# A nanobody against a helical face of a Mesorhizobium DUF982 protein

A tyrosine on one of the target's helices lay at the centre of this site, where the nanobody's CDR1 and CDR2 loops met. To one side were a valine, a glycine and a leucine, and nearby lay a glutamate, a proline and another tyrosine. The target was a DUF982 domain-containing protein from an unclassified Mesorhizobium, and its sequence here may cover just one domain.

Target sequence: MSGFHSFSAPVAILWSRGTAHIGDVERALEEMQSWVRDKGLSPAIEAAYPICYGAIADTPSSTVEEARAAFIEAAKEAKVYREG

Starting nanobody (VHH, 113 residues): DVQLQASGGGSVQAGGSLRLSCVASQNISDFPTLGWYRQVPGSQRERVALIFVDYIEYAGSVEGRFTISRDNAKNSIYLQMNNLKPEDSAVYYCRAQGPREYWGQGTQVTVSS

Co-folded model of the target and the binder:
């Protein structure tokens, strides 16, 4: 797995053409920005984005796995989360 | 810790303009979420304007009249308020949110008819 801040396991989300697998914090940040452009800022995204952003900082304020968990909660709120 | 200092409030006649400023003690580029809120006594603080990364959102009551902006070089967030109405009178607070949230101390805006 090559990403700067790879998840221990990818997170599956719904896309228009099927399932996308999000494997790192950087991709999770991009997905949440896309969701905000489409539907506006929501409480779970507002909570999750700083946790994810903090995980990739030079002096991290959160862990990659905390970012993964927060991203999953945002995906559930956006109704795009897939189990597996 | 981050400190936010809000300024630019004051008294103005209806139809007038004010520009609020909020200066941060650290780089505002570290905060994906920046905003302005307002509160009148006895009411809940309400969000007026928001920057989330490159996404901007306004409360319906101010859309078209207020403009939020940022200047990373000056560590500053602004709220340009045009065509002010008496119902815009409130204390205005800036907010910066990363992993932690920070609030300015507020600046009073008073709009007379």
């Amino acid at each position: 797995m090559s990403g700067f801040h790879s998840f221990s396991a990818p997170v599956a989300i719904l896309w228009s053409r099927g399932t996308a697998h999000i494997g790192d914090v950087e991709r999770a940040l991009e997905e949440m920005q896309s969701w905000v452009r489409d539907k506006g800022l929501s409480p779970a995204i507002e909570a999750a984005y700083p946790i994810c952003y903090g995980a990739i900082a030079d002096t991290p304020s959160s862990t990659v796995e905390e970012a993964r968990a927060a991203f999953i909660e945002a995906a559930k709120e956006a109704k795009v989360y897939r189990e597996g | 810790d981050v400190q936010l200092q809000a300024s630019g409030g004051g008294s103005v006649q209806a139809g007038g303009s004010l520009r609020l400023s909020c200066v941060a003690s650290q780089n505002i580029s570290d905060f994906p979420t920046l905003g302005w809120y307002r509160q009148v006594p006895g009411s809940q603080r309400e969000r007026v304007a928001l920057i989330f990364v490159d996404y901007i959102e306004y409360a319906g009551s101010v859309e078209g009249r207020f403009t939020i902006s940022r200047d990373n070089a000056k560590n500053s967030i602004y709220l340009q308020m045009n065509n002010l109405k008496p119902e815009d009178s409130a204390v205005y607070y800036c907010r910066a949110q990363g992993p932690r949230e920070y609030w300015g101390q507020g600046t009073q805006v008073t709009v007379s008819s």

None of these binders was made or assayed, so every structure and outcome is a computed prediction. Residues are numbered sequentially along each chain, not by an antibody scheme.

In the starting model, binder Pro32, Phe52 and Val53 surrounded that central tyrosine, target Tyr49. Binder Leu50, Phe52 and Tyr55 covered the patch formed by target Val36, Gly40 and Leu41, while binder Arg95 formed a salt bridge with target Glu46. A script chose the mutations and applied them at each step to the current lead, the best design up to that point.

## CDR2 and the neighbouring loops

Step 1 was L50Q/D54Y/G98Y. In CDR2, binder Leu50 had rested against target Leu41 and binder Asp54 had grazed target Gln33. In CDR3, Gly98 had just reached target Pro50. Against the current lead, the triple mutant was predicted to bind more weakly. It gave no reliable pose from which to read new contacts, and the loss could not be assigned to any one mutation.

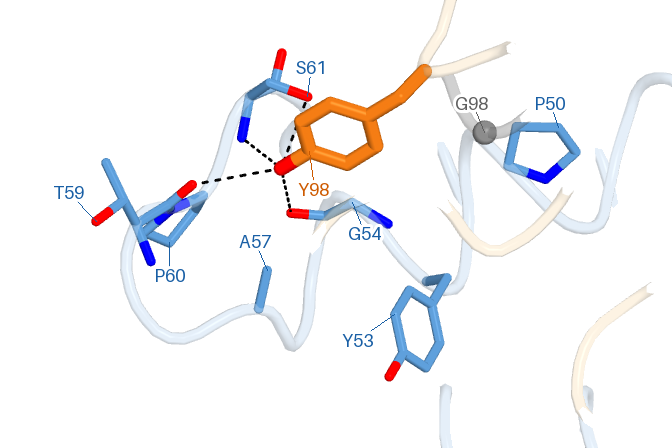
G98Y beside target Pro50, Tyr53 and Ala57, with the old side chain in gray, the new one in orange and target residues in blue. Throughout, dashed lines are the polar contacts of just the one model drawn; only those that persist from model to model count as bonds in the text.

Step 2 was D30Y/D54H/Y55N. Binder Asp30 in CDR1 had brushed target Tyr53, binder Asp54 had brushed target Gln33, and binder Tyr55 in CDR2 had lain over target Val36 and Gly40. Owing to these mutations, the modelled complex weakened, and the binder could not be placed with confidence. A glycine leaves backbone exposed for a flat ring to cover, so losing the ring at binder position 55 may have mattered, although that change was not isolated.

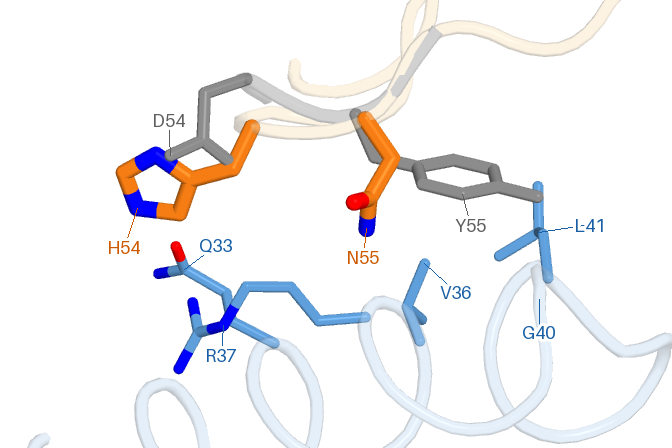
Y55N and D54H, laid onto the earlier design's pose, near target Gln33, Val36, Arg37 and Gly40.

Step 3 was V53Y, at a CDR2 valine that had touched target Gln33 and Tyr49. In terms of predicted binding, the mutation made the binder inferior to the current lead. No dependable pose emerged. Perhaps the interface, as it was arranged in this lead, could not accommodate a much longer side chain there.

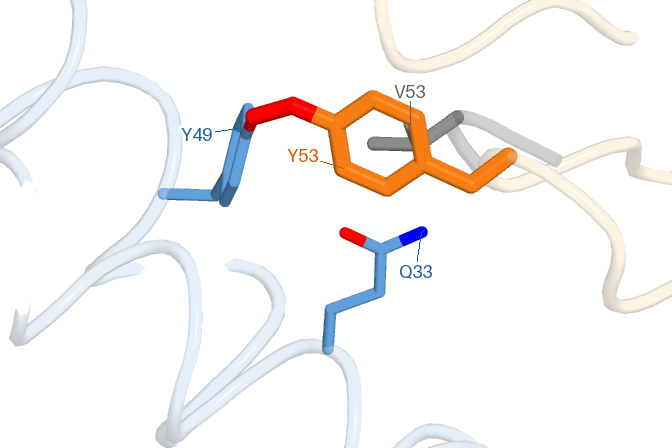
V53Y with target Gln33 and Tyr49.

Step 4 was F52K. The ring of binder Phe52, in CDR2, had sat among target Val36, Leu41 and Tyr49. With this mutation made, binding was expected to be poorer, and the model settled on no clear arrangement. Lysine would have brought a charge into a largely nonpolar hollow, where giving up its water is probably costly.

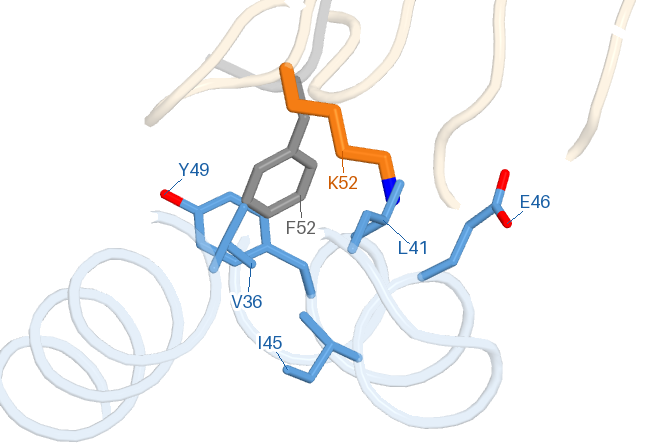
F52K, laid onto the earlier design's pose, among target Val36, Leu41, Ile45, Glu46 and Tyr49.

Step 5 was P32G, at a CDR1 proline that had leaned on target Tyr49 and Tyr53. In the prediction, the mutation seemed to hurt binding, and the pose became uncertain. Proline rings fit well against aromatic faces and also restrain the backbone. Glycine offers neither property, so lost contact and a looser loop were both plausible causes.

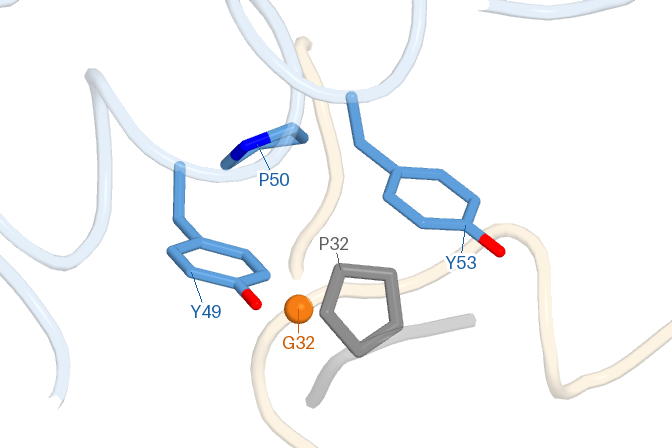
P32G beside target Tyr49, Pro50 and Tyr53.

Step 6 was L50G, at the binder leucine that had met target Leu41. Compared with the current lead, computed binding was weaker. There was no trustworthy pose to inspect, but this single mutation suggested that the nonpolar contact between the leucines was useful. That reading also fitted step 1, which had included a polar glutamine here.

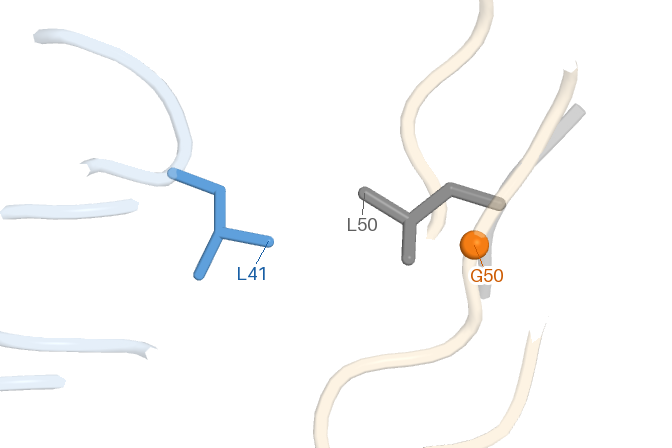
L50G opposite target Leu41.

Step 7 was F52L, again replacing the binder ring that lay among target Val36, Leu41 and Tyr49. The complex was predicted to weaken as a result, and its geometry was unresolved. Since leucine is also nonpolar, hydrophobic character alone was apparently insufficient. The hollow probably suited the breadth and flatness of phenylalanine.

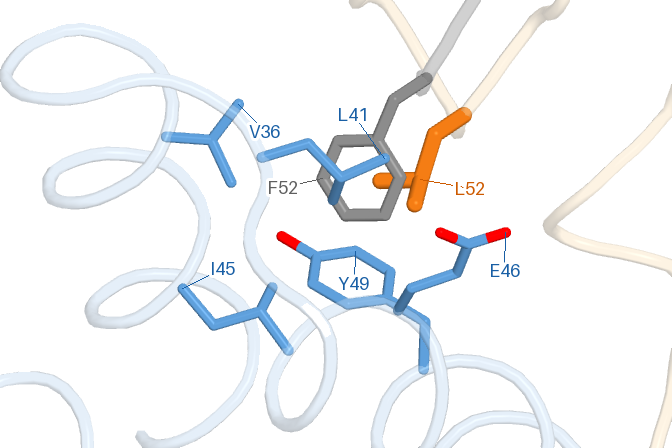
F52L among target Val36, Leu41, Ile45, Glu46 and Tyr49.

## CDR1 and CDR3 around target Pro50

Step 8 was G98N, at the CDR3 glycine that had made only glancing contact with target Pro50. For predicted binding, this left the binder on par with the current lead. The new asparagine lay against target Tyr53, but the added contact brought no evident benefit. The mutation was not kept, and the starting design remained the lead.

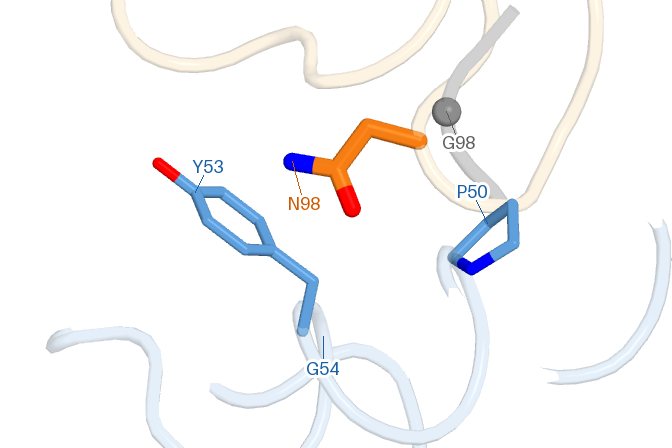
G98N near target Pro50, Tyr53 and Gly54.

Step 9 was S29P/P32Y/E57S. In CDR1, Ser29 had made a backbone hydrogen bond to target Tyr53, and binder Pro32 had touched target Tyr49 and Tyr53. In CDR2, Glu57 had skimmed target Leu41. With all three changes, binding was predicted to be poorer, and no convincing pose was found. Moving a proline from one place in CDR1 to another could have reshaped the loop, but the individual effects could not be separated.

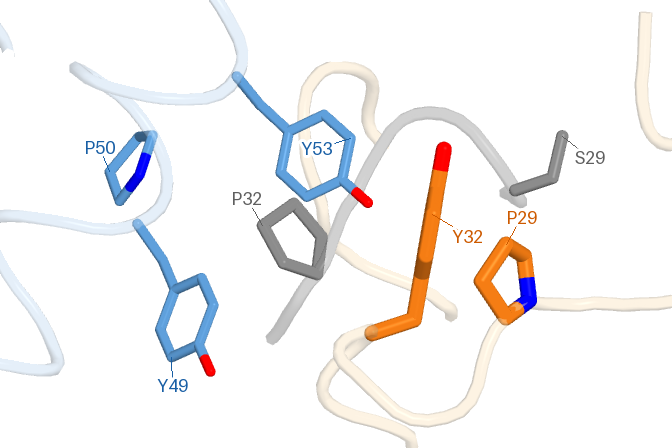
P32Y and S29P beside target Tyr49, Pro50 and Tyr53.

Step 10 was P99V, at a CDR3 proline that had rested on target Ser61. The mutation seemed to help modelled binding a great deal, and the variant became the current lead. Binder Val99 now sat against target Pro50. A compact nonpolar side chain probably found a better partner in that ring than proline had found in a small polar serine. Freeing the backbone may also have helped CDR3 settle.

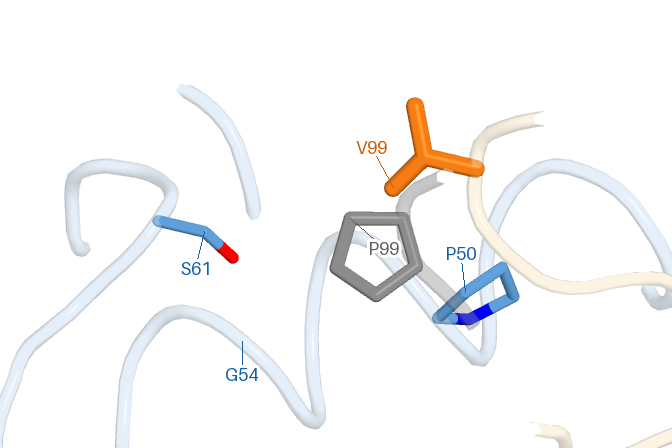
P99V with target Pro50, Gly54 and Ser61.

## The charged rim and the nonpolar contacts

Step 11 was D54W. In the lead carrying Val99, binder Asp54 had formed a salt bridge with target Arg37. Against that lead, the variant's predicted binding was far weaker. The tryptophan lay along target Arg37 but could not pair with its charge as aspartate had.

Elsewhere, binder Phe52, Gln97 and Val99 lost contact with target Ile45, Glu46 and Pro50, respectively. Binder Pro32 gained target Tyr53, binder Tyr55 gained target Leu41, and the binder's framework Arg47 formed a salt bridge with target Glu46. The cost may have come from this wider rearrangement as well as the missing charge.

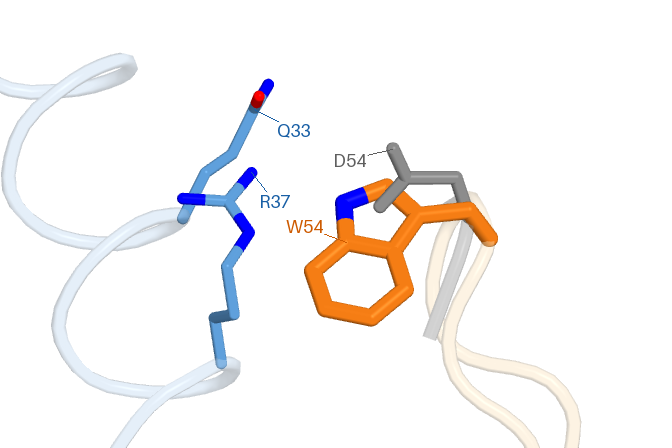
D54W beside target Gln33 and Arg37.

Step 12 was F52V. In the current lead, binder Phe52 had touched target Val36, Leu41, Ile45 and Tyr49. Owing to the mutation, the computed complex weakened greatly and had no well-defined pose. Valine was probably too short to span the hollow. Like lysine and leucine before it, it pointed to the value of the aromatic ring.

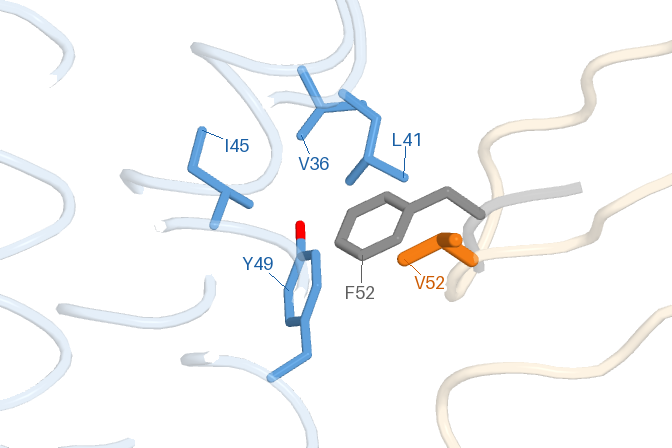
F52V among target Val36, Leu41, Ile45 and Tyr49.

Step 13 was R95T, at the CDR3 arginine that had paired with target Glu46. In terms of binding the target, the variant was predicted to be inferior to the current lead. Threonine made no lasting contact, and binder Gln97 also left target Glu46. Binder Arg47 took up a salt bridge with that glutamate and binder Pro32 reached target Tyr53, but in this design those gains apparently did not make up for the contacts CDR3 had lost.

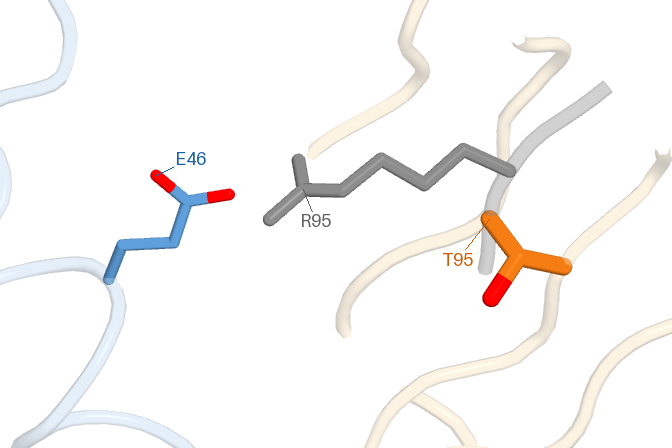
R95T opposite target Glu46.

Step 14 was V99F, at the binder valine that had sat against target Pro50. With phenylalanine there, binding was expected to be much poorer. The ring lay on target Ser61, as the original proline had. Binder Pro32, Phe52 and Gln97 also came away from target Pro50, Ile45 and Glu46, respectively. In this pose the larger side chain seemed unable to use the valine's seat, and it may have loosened the surrounding interface.

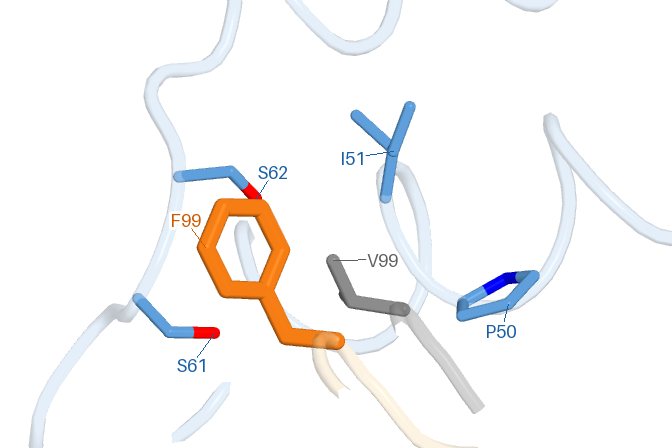
V99F near target Pro50, Ile51, Ser61 and Ser62.

## The helix bearing target Tyr49 and Tyr53

Step 15 was P32Y alone. In the current lead, binder Pro32 had touched target Tyr49 and Pro50. The mutation appeared to help predicted binding, and it was carried forward alongside Val99. Binder Tyr32 covered target Tyr49, Pro50 and Tyr53 together, and a broad ring plausibly suited that stretch of ring-shaped side chains.

The pose also shifted. Binder Arg47 replaced Arg95 as the salt-bridge partner of target Glu46, binder Asp54 pressed against target Arg37, and binder Tyr55 reached target Leu41. Binder Leu50 lost target Leu41, and binder Gln97 lost target Glu46. The same tyrosine had been part of the weaker variant in step 9, so its companions there, or the absence of Val99, may have masked its value.

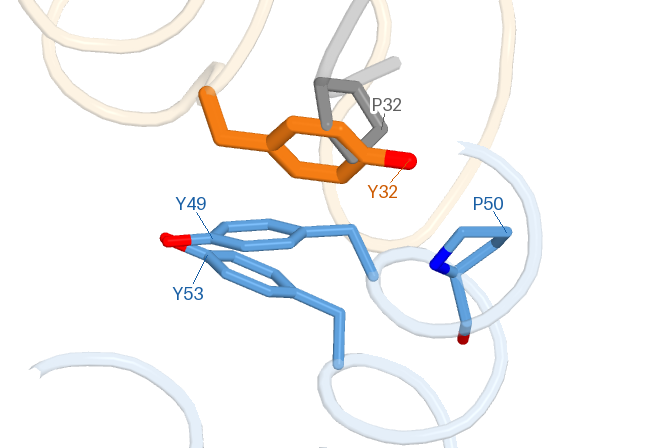
P32Y beside target Tyr49, Pro50 and Tyr53.

Step 16 was T33Q, at a CDR1 threonine that had made no consistent contact with the target. Compared with the current lead, modelled binding was about equivalent. The glutamine only grazed target Leu41 and Glu46. Binder Leu50 regained target Leu41, while binder Phe52, Val53 and Tyr55 lost target Ile45, Tyr49 and Leu41, respectively. These exchanges seemed to have little net effect, and the lead was unchanged.

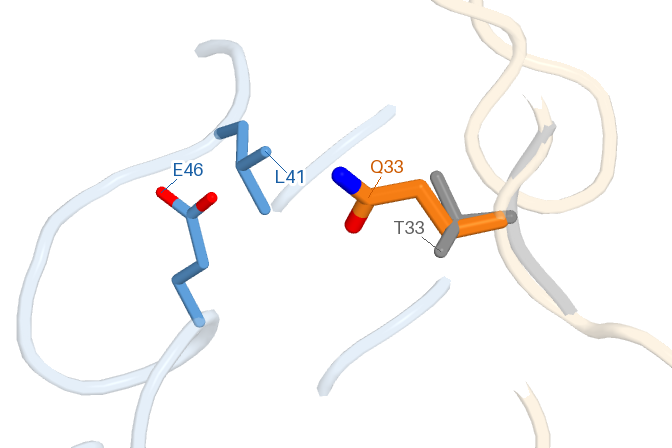
T33Q near target Leu41 and Glu46.

Step 17 was T33Q/V53Y/V99Y. Binder Thr33 had lacked a steady partner, binder Val53 had touched target Gln33 and Tyr49, and binder Val99 had come to rest on target Ala57 in the shifted pose. Owing to the three mutations, the predicted complex strengthened, and the variant became the current lead.

Binder Tyr53 kept the valine's contacts and added hydrogen bonds to target Tyr49 and target Tyr53. Binder Tyr99 spread across target Tyr53, Ile56 and Ala57, while binder Gln33 again only skimmed target Leu41 and Glu46. Binder Leu50 returned to target Leu41, binder Phe52 left target Ile45, and binder Asp54 lost both its packing and its salt bridge with target Arg37.

Since T33Q alone had been neutral, the gain probably involved one or both tyrosines, though neither was isolated on this lead. V53Y had fared worse in step 3, as had a ring at binder position 99 in step 14. The shift that came with P32Y may have given these larger side chains a surface they could use.

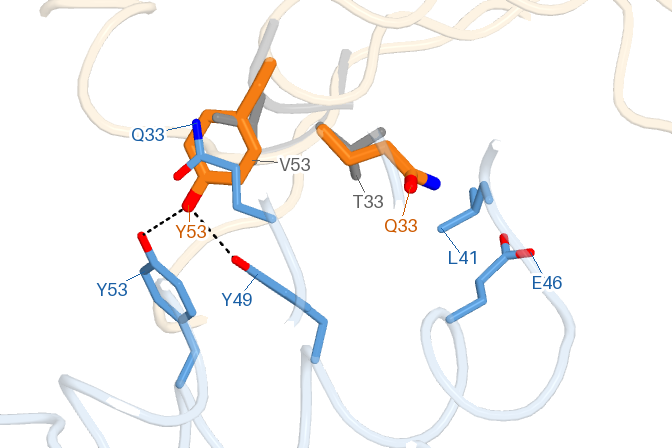
V53Y and T33Q with target Gln33, Leu41, Glu46, Tyr49 and Tyr53.

Step 18 was Y32R, at the binder tyrosine that had covered target Tyr49, Pro50 and Tyr53. In predicted binding, the mutation made the binder far inferior to the current lead, and no credible pose remained. A flexible, charged arginine probably could not supply the firm ring surface that tyrosine, and proline before it, had offered. The mutation was discarded.

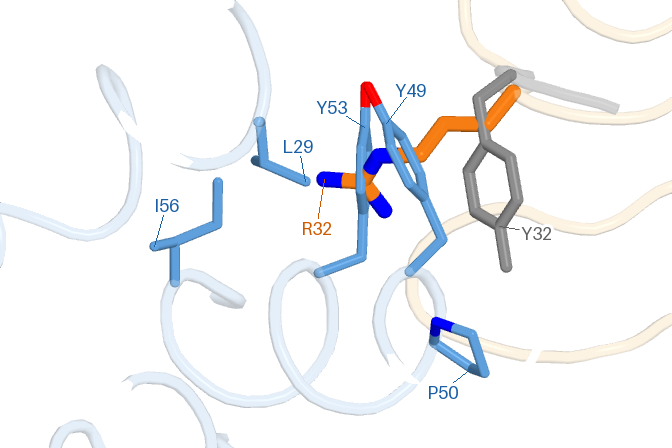
Y32R, laid onto the earlier design's pose, near target Tyr49, Pro50, Tyr53 and Ile56.

## The interface as a whole

The best design came from step 17 and differed from the start by P32Y/T33Q/V53Y/P99Y. It was predicted to bind far better than the starting nanobody, and its interface was modelled with confidence.

Final sequence: DVQLQASGGGSVQAGGSLRLSCVASQNISDFYQLGWYRQVPGSQRERVALIFYDYIEYAGSVEGRFTISRDNAKNSIYLQMNNLKPEDSAVYYCRAQGYREYWGQGTQVTVSS

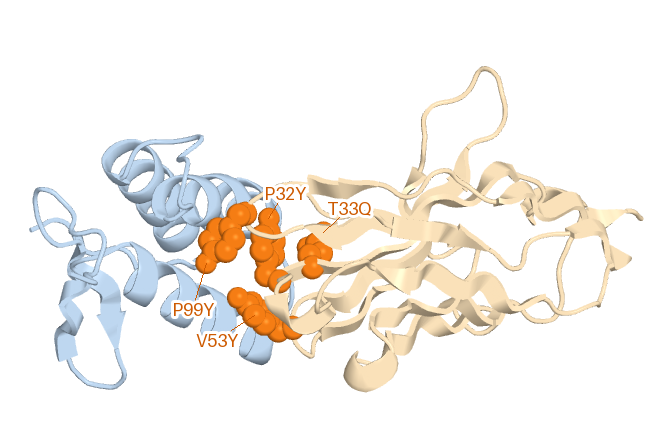
The whole final complex, with the target in pale blue, the binder in pale orange and the side chains that differ from the start as orange spheres.

The predictions favored an aromatic binder surface wrapped around target Tyr49 and Tyr53. Tyrosine at binder position 32 had support from a single mutation. Tyrosines at binder positions 53 and 99, the first offering hydrogen bonds and the second reaching target Ile56 and Ala57, were favored as part of a combination once binder Tyr32 was present. Before that, valine was preferred at both. Over target Val36, Gly40 and Leu41, the models favored keeping binder Phe52, a nonpolar Leu50 and, on less direct evidence, Tyr55. Every lead also gave target Glu46 an arginine partner, first binder Arg95 and later Arg47.

The predictions argued against smaller or charged replacements for binder Phe52, glycine at binder positions 32 and 50, arginine at 32, tryptophan at 54, and removing Arg95 while it held the salt bridge. Added bulk was favored only where the pose offered it a matching surface, so a mutation disfavored in one arrangement could be worth trying again after the binder had moved.